Mutating an antibody Fv against SepF

The target is cell division protein SepF from an Armatimonadota bacterium, possibly a single domain of it: MGVLFVRKREVYTREITTCYLRSLKHTPHIADRLKSALPVIVNVAEMPEEERTQALDFISGVAYAIDGSYDQVGDNTFLFVPGSVILLDDD

The starting binder is an antibody Fv: VH: EVQLQESGAELVRPGTSVKMSCKAAGYTFTRRNIGWVKQRPGHGLEWIGDINPYNGVTNYNEKFKGKATLTADTSSSTAYMQLSSLTSEDSALYYCARGRPLRHTSLAYWGQGTLVTVSA VL: DIVMTQSPASLSASVGETVTITCRASENIRRFLTWYQQKQGKSPQLLVYNADVLEEGVPSRFSGSGSGTQFSLKINSLQPEDFGSYYCQHAIQFTGTFGTGTKLEIK

A model of the two together, with the target as the first chain:
């Protein structure tokens, strides 16, 4: 007889914080939010163009590591979610 | 309501190309990926690839690289697939389908299919 | 790359029975597993995504389970409309491969 740990799935109903990145040095802050099971919207428009891909690659790698995912939701704007968050398909 | 309307059946000769369409309605076309799936009798379903209509980025099943080319036209809300160098192995029913948010390869809405018959 | 194997390949059952279809991945796919139903002559329909989340509108007699490499779809109290083919698919963000399929026939 054992105890099963079941990962809970919850629909996220709170407002999602938007972070406007200006440099690569702020990407760990995004990672910390995702590791805390918080979805985040990231806008990279104010970053130097050469750093944008690096930032998105870093954050998407963190999302993947915690069974999360991401979508582009606007110009230079991306929604990153941890694996515990389910978005409704309300189209 | 979400609808995907695929183009009509195609009867084509080996060695040629064919281009089929998938017109989307009932949602914002650029907000969801469009995937393509092949079905032959007795062979089940094969994922071909998908396209993000917002930025045109594609992902292909390795088996279909060089065979299939995916494009999207945002002004007409239409996704396209072109198959090149057709052989009898390409005779199949081809579906377009819209992915879920975040899980793009999980295909929530499907077209009715385009039948392609490759005949000499 | 990742091979998705379903069992059984075909299954006969009566209305009212409970059946289970299984899907095995050749590599760990975490919970990125999707189930589809395809009725004869119709397009596939999504039943379950992320291994155990029912798509909206899918009857609660369907349930998915599993993670890693072993997954199951259970159908409680089969109804006449449940007969058809069932496919699993790994649904990692940039790739997808369908399983070999399971045909569910009326006994």
């Amino acid at each position: 007889m054992g105890v099963l740990f079941v990962r809970k799935r919850e629909v996220y109903t709170r407002e999602i914080t938007t972070c406007y990145l200006r440099s690569l040095k702020h990407t760990p802050h995004i990672a910390d939010r995702l590791k805390s099971a918080l979805p985040v919207i990231v806008n990279v428009a104010e970053m130097p163009e050469e750093e944008r891909t690096q930032a998105l690659d870093f954050i998407s790698g963190v999302a993947y590591a915690i069974d999360g995912s991401y979508d582009q939701v606007g110009d230079n704007t991306f929604l990153f979610v941890p694996g515990s968050v389910i978005l409704l398909d309300d189209d | 309501e979400v609808q995907l309307q695929e183009s009509g059946a195609e009867l084509v000769r080996p060695g040629t190309s064919v281009k089929m369409s998938c017109k989307a309605a009932g949602y914002t076309f650029t907000r969801r990926n469009i995937g393509w799936v092949k079905q032959r009798p007795g062979h089940g379903l094969e994922w071909i690839g998908d396209i993000n209509p917002y930025n045109g980025v594609t992902n292909y099943n390795e088996k279909f690289k060089g065979k299939a080319t995916l494009t999207a036209d945002t002004s007409s809300s239409t996704a396209y697939m072109q198959l090149s160098s057709l052989t009898s192995e390409d005779s199949a029913l081809y579906y377009c389908a819209r992915g879920r948010p975040l899980r793009h390869t999980s295909l929530a809405y499907w077209g009715q299919g385009t039948l392609v018959t490759v005949s000499a | 790359d990742i091979v998705m194997t379903q069992s059984p390949a075909s299954l006969s059952a009566s209305v009212g029975e409970t059946v289970t279809i299984t899907c095995r991945a050749s590599e760990n796919i975490r919970r990125f597993l999707t189930w589809y139903q395809q009725k004869q002559g119709k397009s596939p329909q999504l039943l379950v995504y992320n291994a155990d989340v029912l798509e909206e509108g899918v009857p609660s007699r369907f349930s998915g389970s599993g993670s890693g490499t072993q997954f199951s779809l259970k159908i409680n109290s089969l109804q006449p409309e449940d007969f058809g083919s069932y496919y699993c698919q790994h649904a990692i963000q940039f790739t997808g491969t369908f399983g070999t399929g399971t045909k569910l026939e009326i006994k």

In the starting model, heavy-chain CDR-H3 lies against the target's S69–D71 strand and reaches V81 and L87. Heavy-chain arginines meet D89 and D91 in the target's acidic tail, while the light chain faces target Y64, D67, I86, R7 and R9. Numbering is sequential along each chain. All structures and binding outcomes here are computed predictions, and none comes from an assay.

Mutant 1. Heavy-chain R103K changes a CDR-H3 arginine that hydrogen-bonds to the backbone of target D67. The mutation is predicted to compromise affinity. The model finds no reliable placement for the mutant, so there are no new contacts to explain why keeping the positive charge is not enough. The starting design stays.

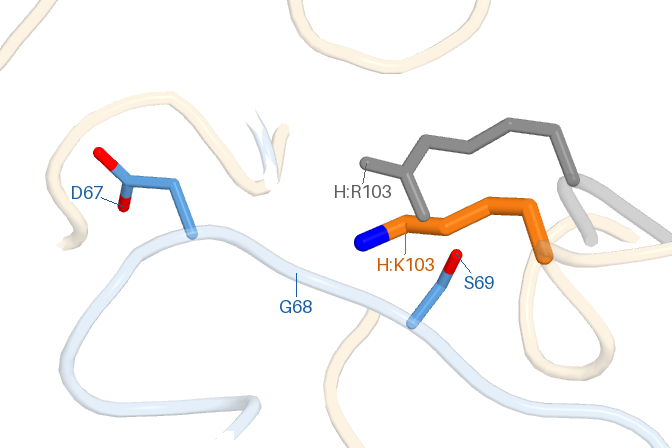
Heavy-chain R103K near target D67, G68 and S69, with the old side chain gray, the new one orange and target residues blue. In every panel, a dashed line is a polar contact in that particular model; some don't hold up in repeat predictions, and the text doesn't count them.

Mutant 2. Light-chain I92Y replaces a CDR-L3 isoleucine that has no consistent contact with the target. Against the starting design, it is predicted to make a better binder. Y92 hydrogen-bonds to target D67, probably because tyrosine offers both reach and a hydroxyl donor that isoleucine lacks. Heavy-chain contacts also adjust, with R31 now against target Q72, Y54 against F78, and L102 trading its packing on D71 for V85. I92Y is carried forward.

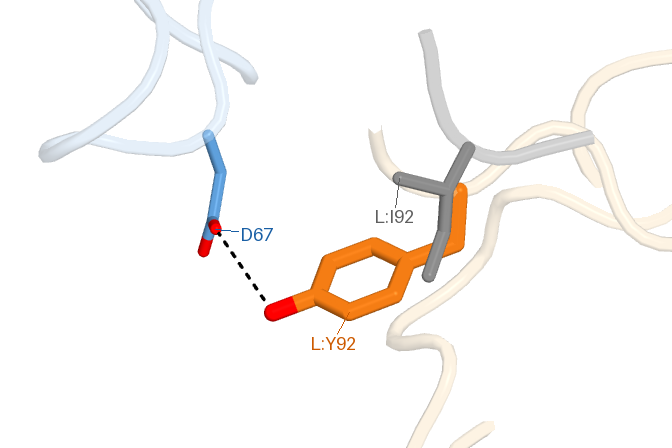
Light-chain I92Y beside target D67.

Mutant 3. Heavy-chain Y54W changes a CDR-H2 tyrosine that rests on target Q72 and F78. Swap in tryptophan and the modelled binder ends up stronger. W54 keeps both neighbors and extends to target L56, while heavy-chain L102 regains its packing on D71. The larger ring plausibly covers more of this partly hydrophobic patch. Y54W joins I92Y in the best design so far.

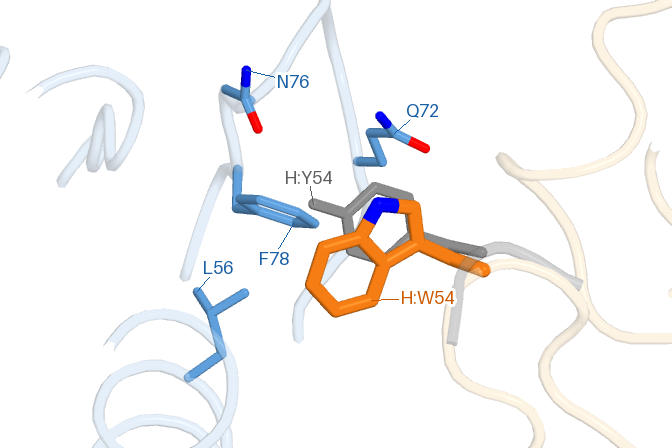
Heavy-chain Y54W with target L56, Q72, N76 and F78.

Mutant 4. Heavy-chain R100Y and H104Y are made together in CDR-H3. R100 hydrogen-bonds to the backbone of target L87, and H104 to D71 and the backbone of Y70. Their predicted effect is to weaken binding greatly, and no dependable pose emerges. The tyrosines may be unable to reproduce those hydrogen bonds, but neither mutation can be blamed separately. Both are dropped.

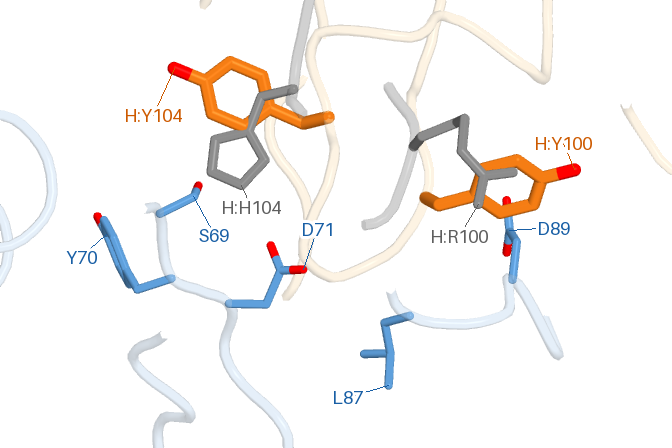
Heavy-chain R100Y and H104Y with target S69, Y70, D71, L87 and D89.

Mutant 5. Heavy-chain T30G and R98N replace a CDR-H1 threonine that only grazes target Q72 and a CDR-H3 arginine that forms salt bridges with D89 and D91. Set against the best design so far, the computed affinity comes out far behind. The mutant cannot be placed with confidence. Losing a positive charge beside the acidic tail is a likely cause, although glycine could also loosen CDR-H1. Neither mutation is kept.

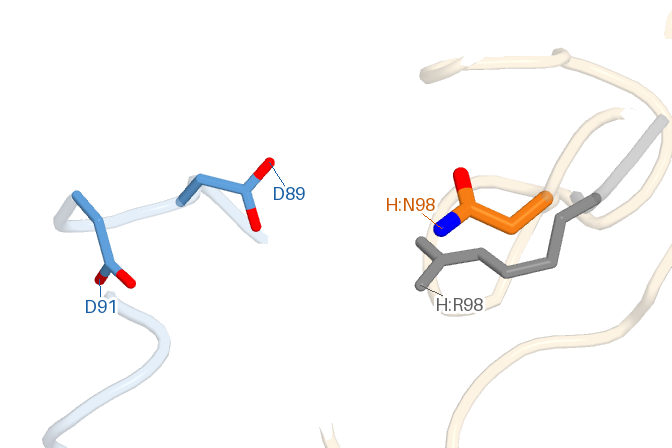
Heavy-chain R98N near target D89 and D91.

Mutant 6. Heavy-chain P101V changes the CDR-H3 proline that sits against target L87 and D89. The mutation severely compromises predicted affinity, and the pose becomes uncertain. Valine is similar in size and also nonpolar, which suggests that proline's ring matters for holding the loop in shape. P101 stays.

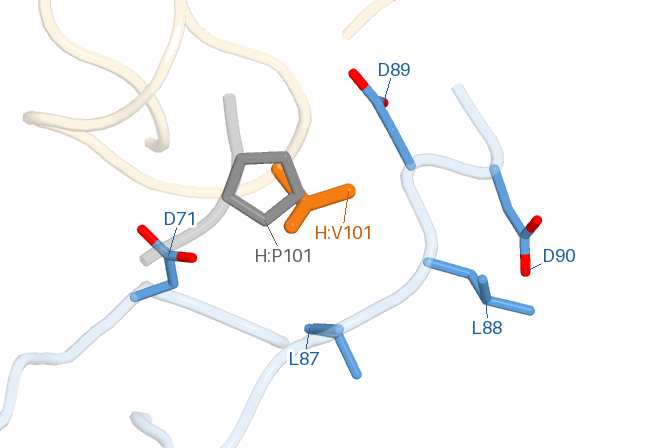
Heavy-chain P101V with target D71, L87, L88, D89 and D90.

Mutant 7. Heavy-chain Y27I and Y109R replace a CDR-H1 tyrosine lying against target D91 and a CDR-H3 tyrosine in marginal contact with D89. Against the best design so far, the pair is predicted to make a poorer binder. I27 still packs against D91, but R109 only brushes it and forms no salt bridge. Heavy-chain W54 also loses target L56. The added charge apparently finds little use, though the individual effects are unresolved. Both tyrosines stay.

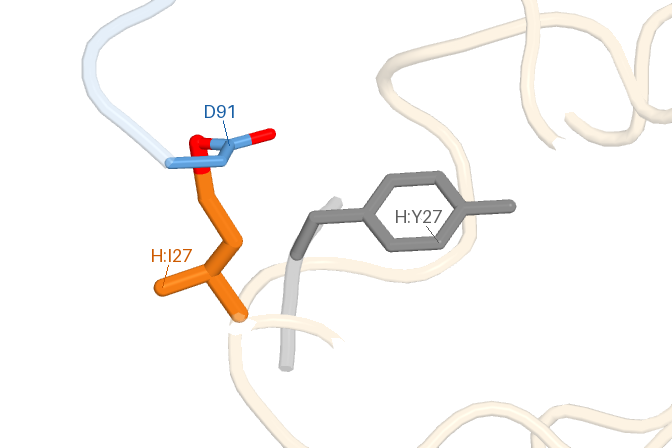
Heavy-chain Y27I beside target D91.

Mutant 8. Heavy-chain L102F is paired with light-chain Q93H. L102 makes backbone hydrogen bonds to target S69 and D71 and nestles among those residues, Y70, V81 and V85–L87. Q93 packs against and hydrogen-bonds to target Y64. With both swapped in, the binder is expected to be much weaker. H93 preserves the Y64 interactions. F102 reaches target L79 but loses the backbone hydrogen bonds, V85 and I86, and heavy-chain R100 and P101 let go of L87. This suggests that the ring unseats CDR-H3, although L102F is not tested alone. The pair is dropped.

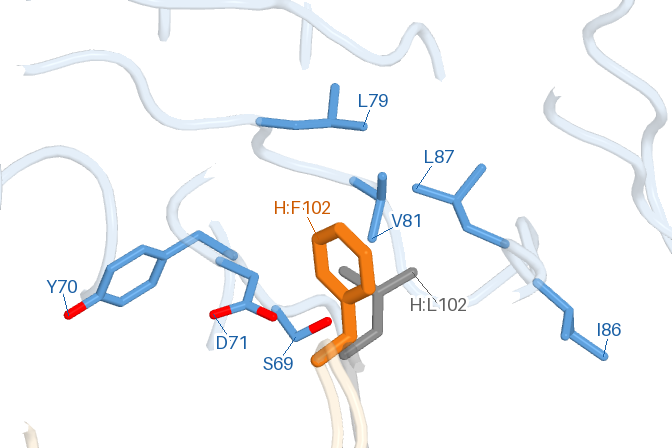
Heavy-chain L102F with target S69, Y70, D71, L79, V81, I86 and L87.

Mutant 9. Heavy-chain R103K is tried again, now alongside light-chain I92Y and heavy-chain Y54W, where R103 hydrogen-bonds to the backbones of target D67 and G68. Its computed effect is to weaken binding sharply. K103 only skims D67 and G83. Light-chain Y92 loses its hydrogen bond to D67, light-chain F32 leaves G83, and heavy-chain L102 leaves I86. The cost may lie in this disturbance of neighboring contacts. R103 stays.

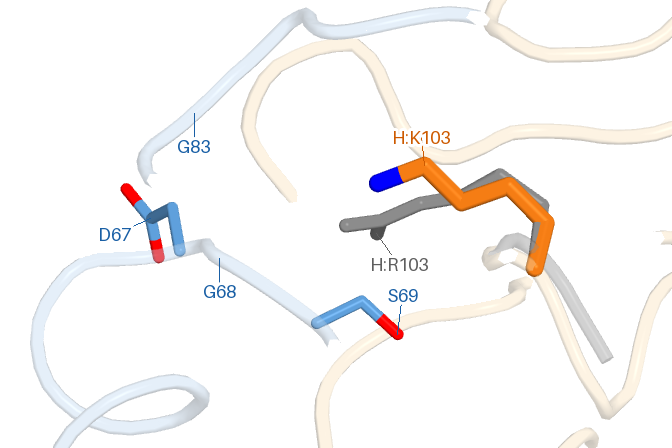
Heavy-chain R103K with target D67, G68, S69 and G83.

Mutant 10. Heavy-chain Y27N changes, by itself, the tyrosine that packs against target D91. Its predicted affinity falls far behind that of the best design so far, with no trustworthy pose. A small polar side chain may lack the bulk to meet the tail or support CDR-H1, which would fit isoleucine retaining the contact in mutant 7. Y27 stays.

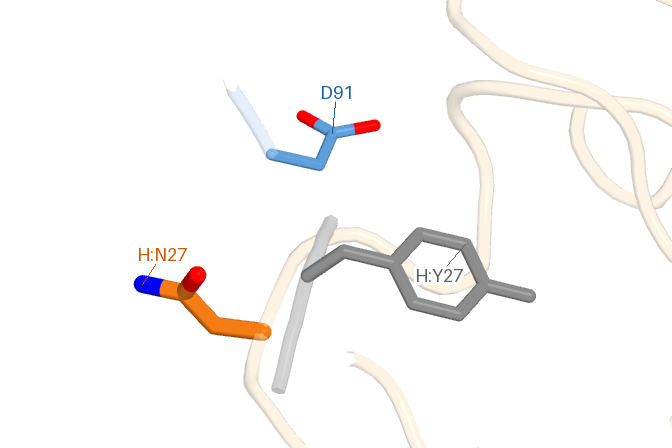
Heavy-chain Y27N near target D91.

Mutant 11. Light-chain Y49H and V53I replace a framework tyrosine that lightly touches target I86 and a CDR-L2 valine that has no persistent contact in the best design so far. Together they are predicted to boost affinity. H49 remains at the fringe of I86, while I53 packs against target K8 and I86, and light-chain N50 also meets I86. Heavy-chain L102 gives up packing on D71. Isoleucine's extra carbon may help close a gap, but the gain belongs to the pair. Both are carried forward.

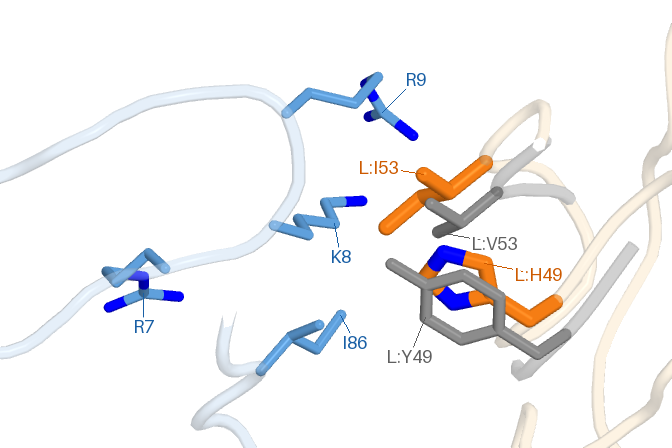
Light-chain Y49H and V53I with target R7, K8, R9 and I86.

Mutant 12. Light-chain Y92N replaces the tyrosine that hydrogen-bonds to target D67. Against the best design so far, it is predicted to leave a far poorer binder. N92 makes no lasting contact, light-chain F32 loses target G83, and heavy-chain W54 loses a hydrogen bond it had been making to Q72. Asparagine can donate hydrogen bonds but is probably too short here. Together with the original isoleucine, this suggests that the position needs both length and a donor. Y92 stays.

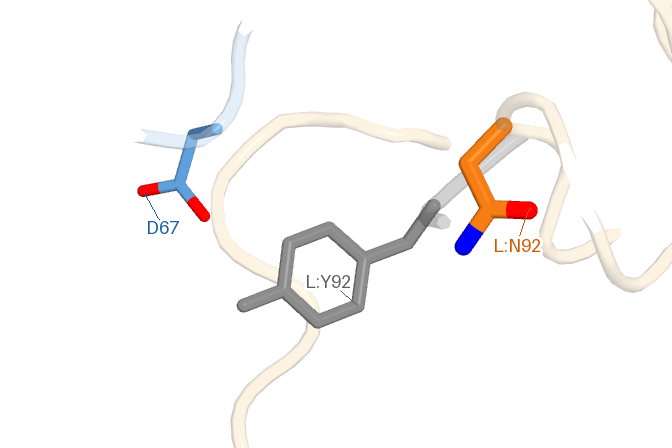
Light-chain Y92N near target D67.

Mutant 13. Heavy-chain L102W changes the leucine whose backbone bonds to target S69 and D71 and whose packing extends to Y70, V81, V85 and L87. Swap in tryptophan and the modelled binder ends up much weaker. The pose shifts, with W102 lying against target S60, Y64 and G68–Y70 and hydrogen-bonding to the G68 backbone. Heavy-chain R31 gains salt bridges to D71 and D90, but heavy-chain Y27 and R32 release D91. As with phenylalanine, the original backbone bonds disappear, so a large ring seems not to fit the leucine's place. L102 stays.

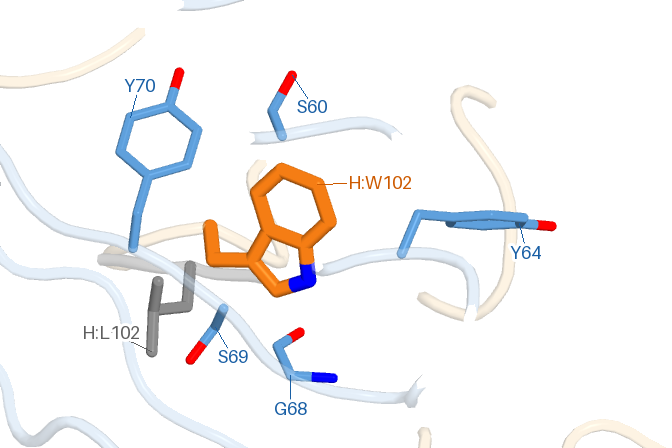
Heavy-chain L102W with target S60, Y64, G68, S69 and Y70.

Mutant 14. Heavy-chain R103Q puts a neutral amide in place of the arginine that hydrogen-bonds to the backbone of target D67. Predicted binding is left about as it is. Q103 has no stable target contact, and heavy-chain L102 trades packing on V85 for D71. Neither the charge nor the hydrogen bond at 103 therefore appears essential. Unlike lysine, glutamine leaves light-chain Y92 bonded to D67, though the contacts do not explain why. With no gain, R103 is retained.

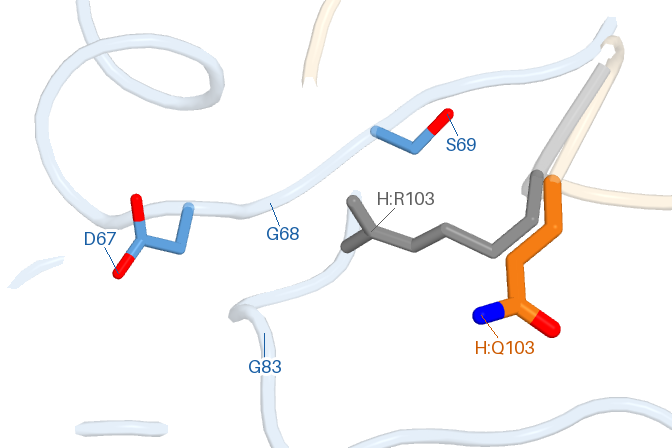
Heavy-chain R103Q with target D67, G68, S69 and G83.

Mutant 15. Heavy-chain R103S is combined with light-chain R31W. R103 bonds to the target D67 backbone, while R31, in CDR-L1, has no regular contact at this stage. The computed affinity comes out far behind that of the best design so far. S103 does not engage the target, W31 packs against target R7, K8 and S84, and the pose shifts. Heavy-chain V2 and Y27 lose D91, and heavy-chain W54 loses its hydrogen bond to Q72. The new ring may draw the binder out of position, but a cost from serine cannot be excluded. Both are dropped.

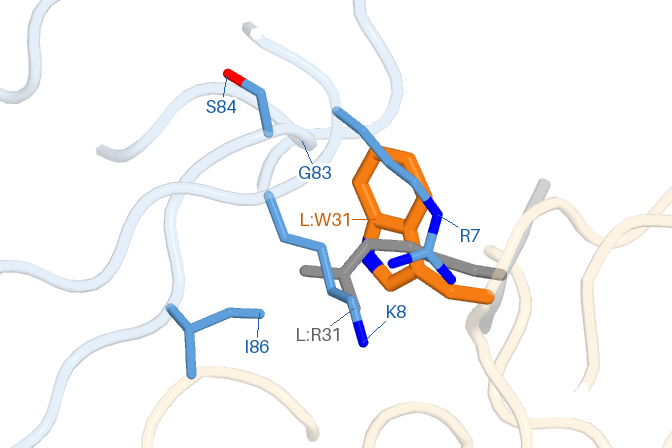
Light-chain R31W with target R7, K8, G83, S84 and I86.

The best design overall is mutant 11, carrying heavy-chain Y54W and light-chain Y49H, V53I and I92Y. It is predicted to bind far better than the starting design, and its interface is modelled with confidence: VH: EVQLQESGAELVRPGTSVKMSCKAAGYTFTRRNIGWVKQRPGHGLEWIGDINPWNGVTNYNEKFKGKATLTADTSSSTAYMQLSSLTSEDSALYYCARGRPLRHTSLAYWGQGTLVTVSA VL: DIVMTQSPASLSASVGETVTITCRASENIRRFLTWYQQKQGKSPQLLVHNADILEEGVPSRFSGSGSGTQFSLKINSLQPEDFGSYYCQHAYQFTGTFGTGTKLEIK

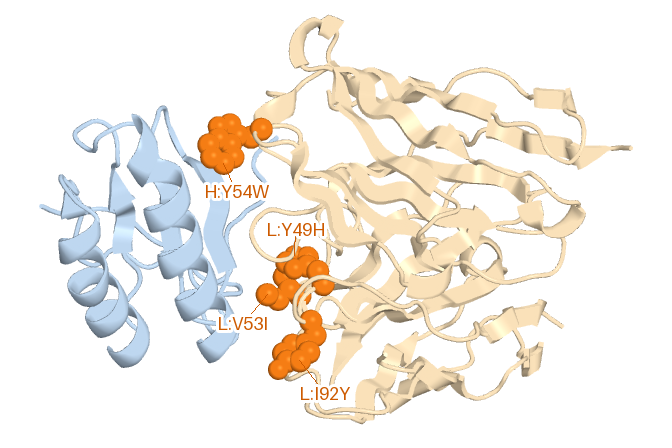
The final complex, with the target pale blue, the binder pale orange and side chains that differ from the start as orange spheres.

For this target, the predictions favor a CDR-H3 that keeps its fit against the S69–D71 strand. That means leucine at heavy-chain 102, with its backbone bonded to the strand and its side chain among V81, V85 and L87, and proline at 101. Heavy-chain R100 and H104 supply flanking hydrogen bonds, though they are tested only together. At the target's acidic tail, the favored arrangement keeps positive charge at heavy-chain 32 and 98 and a bulky tyrosine at 27.

Predicted gains come from the edges of the site: tryptophan at heavy-chain 54 over target Q72 and F78, a long hydrogen-bond donor at light-chain 92 for D67, and light-chain I53, tested with H49, beside K8 and I86. Heavy-chain 103 accepts arginine or glutamine. The predictions argue against lysine there, large aromatics at heavy-chain 102, valine at 101, and asparagine at heavy-chain 27 or light-chain 92. They also caution against new contacts that come with a shifted pose and a lost hold on the tail.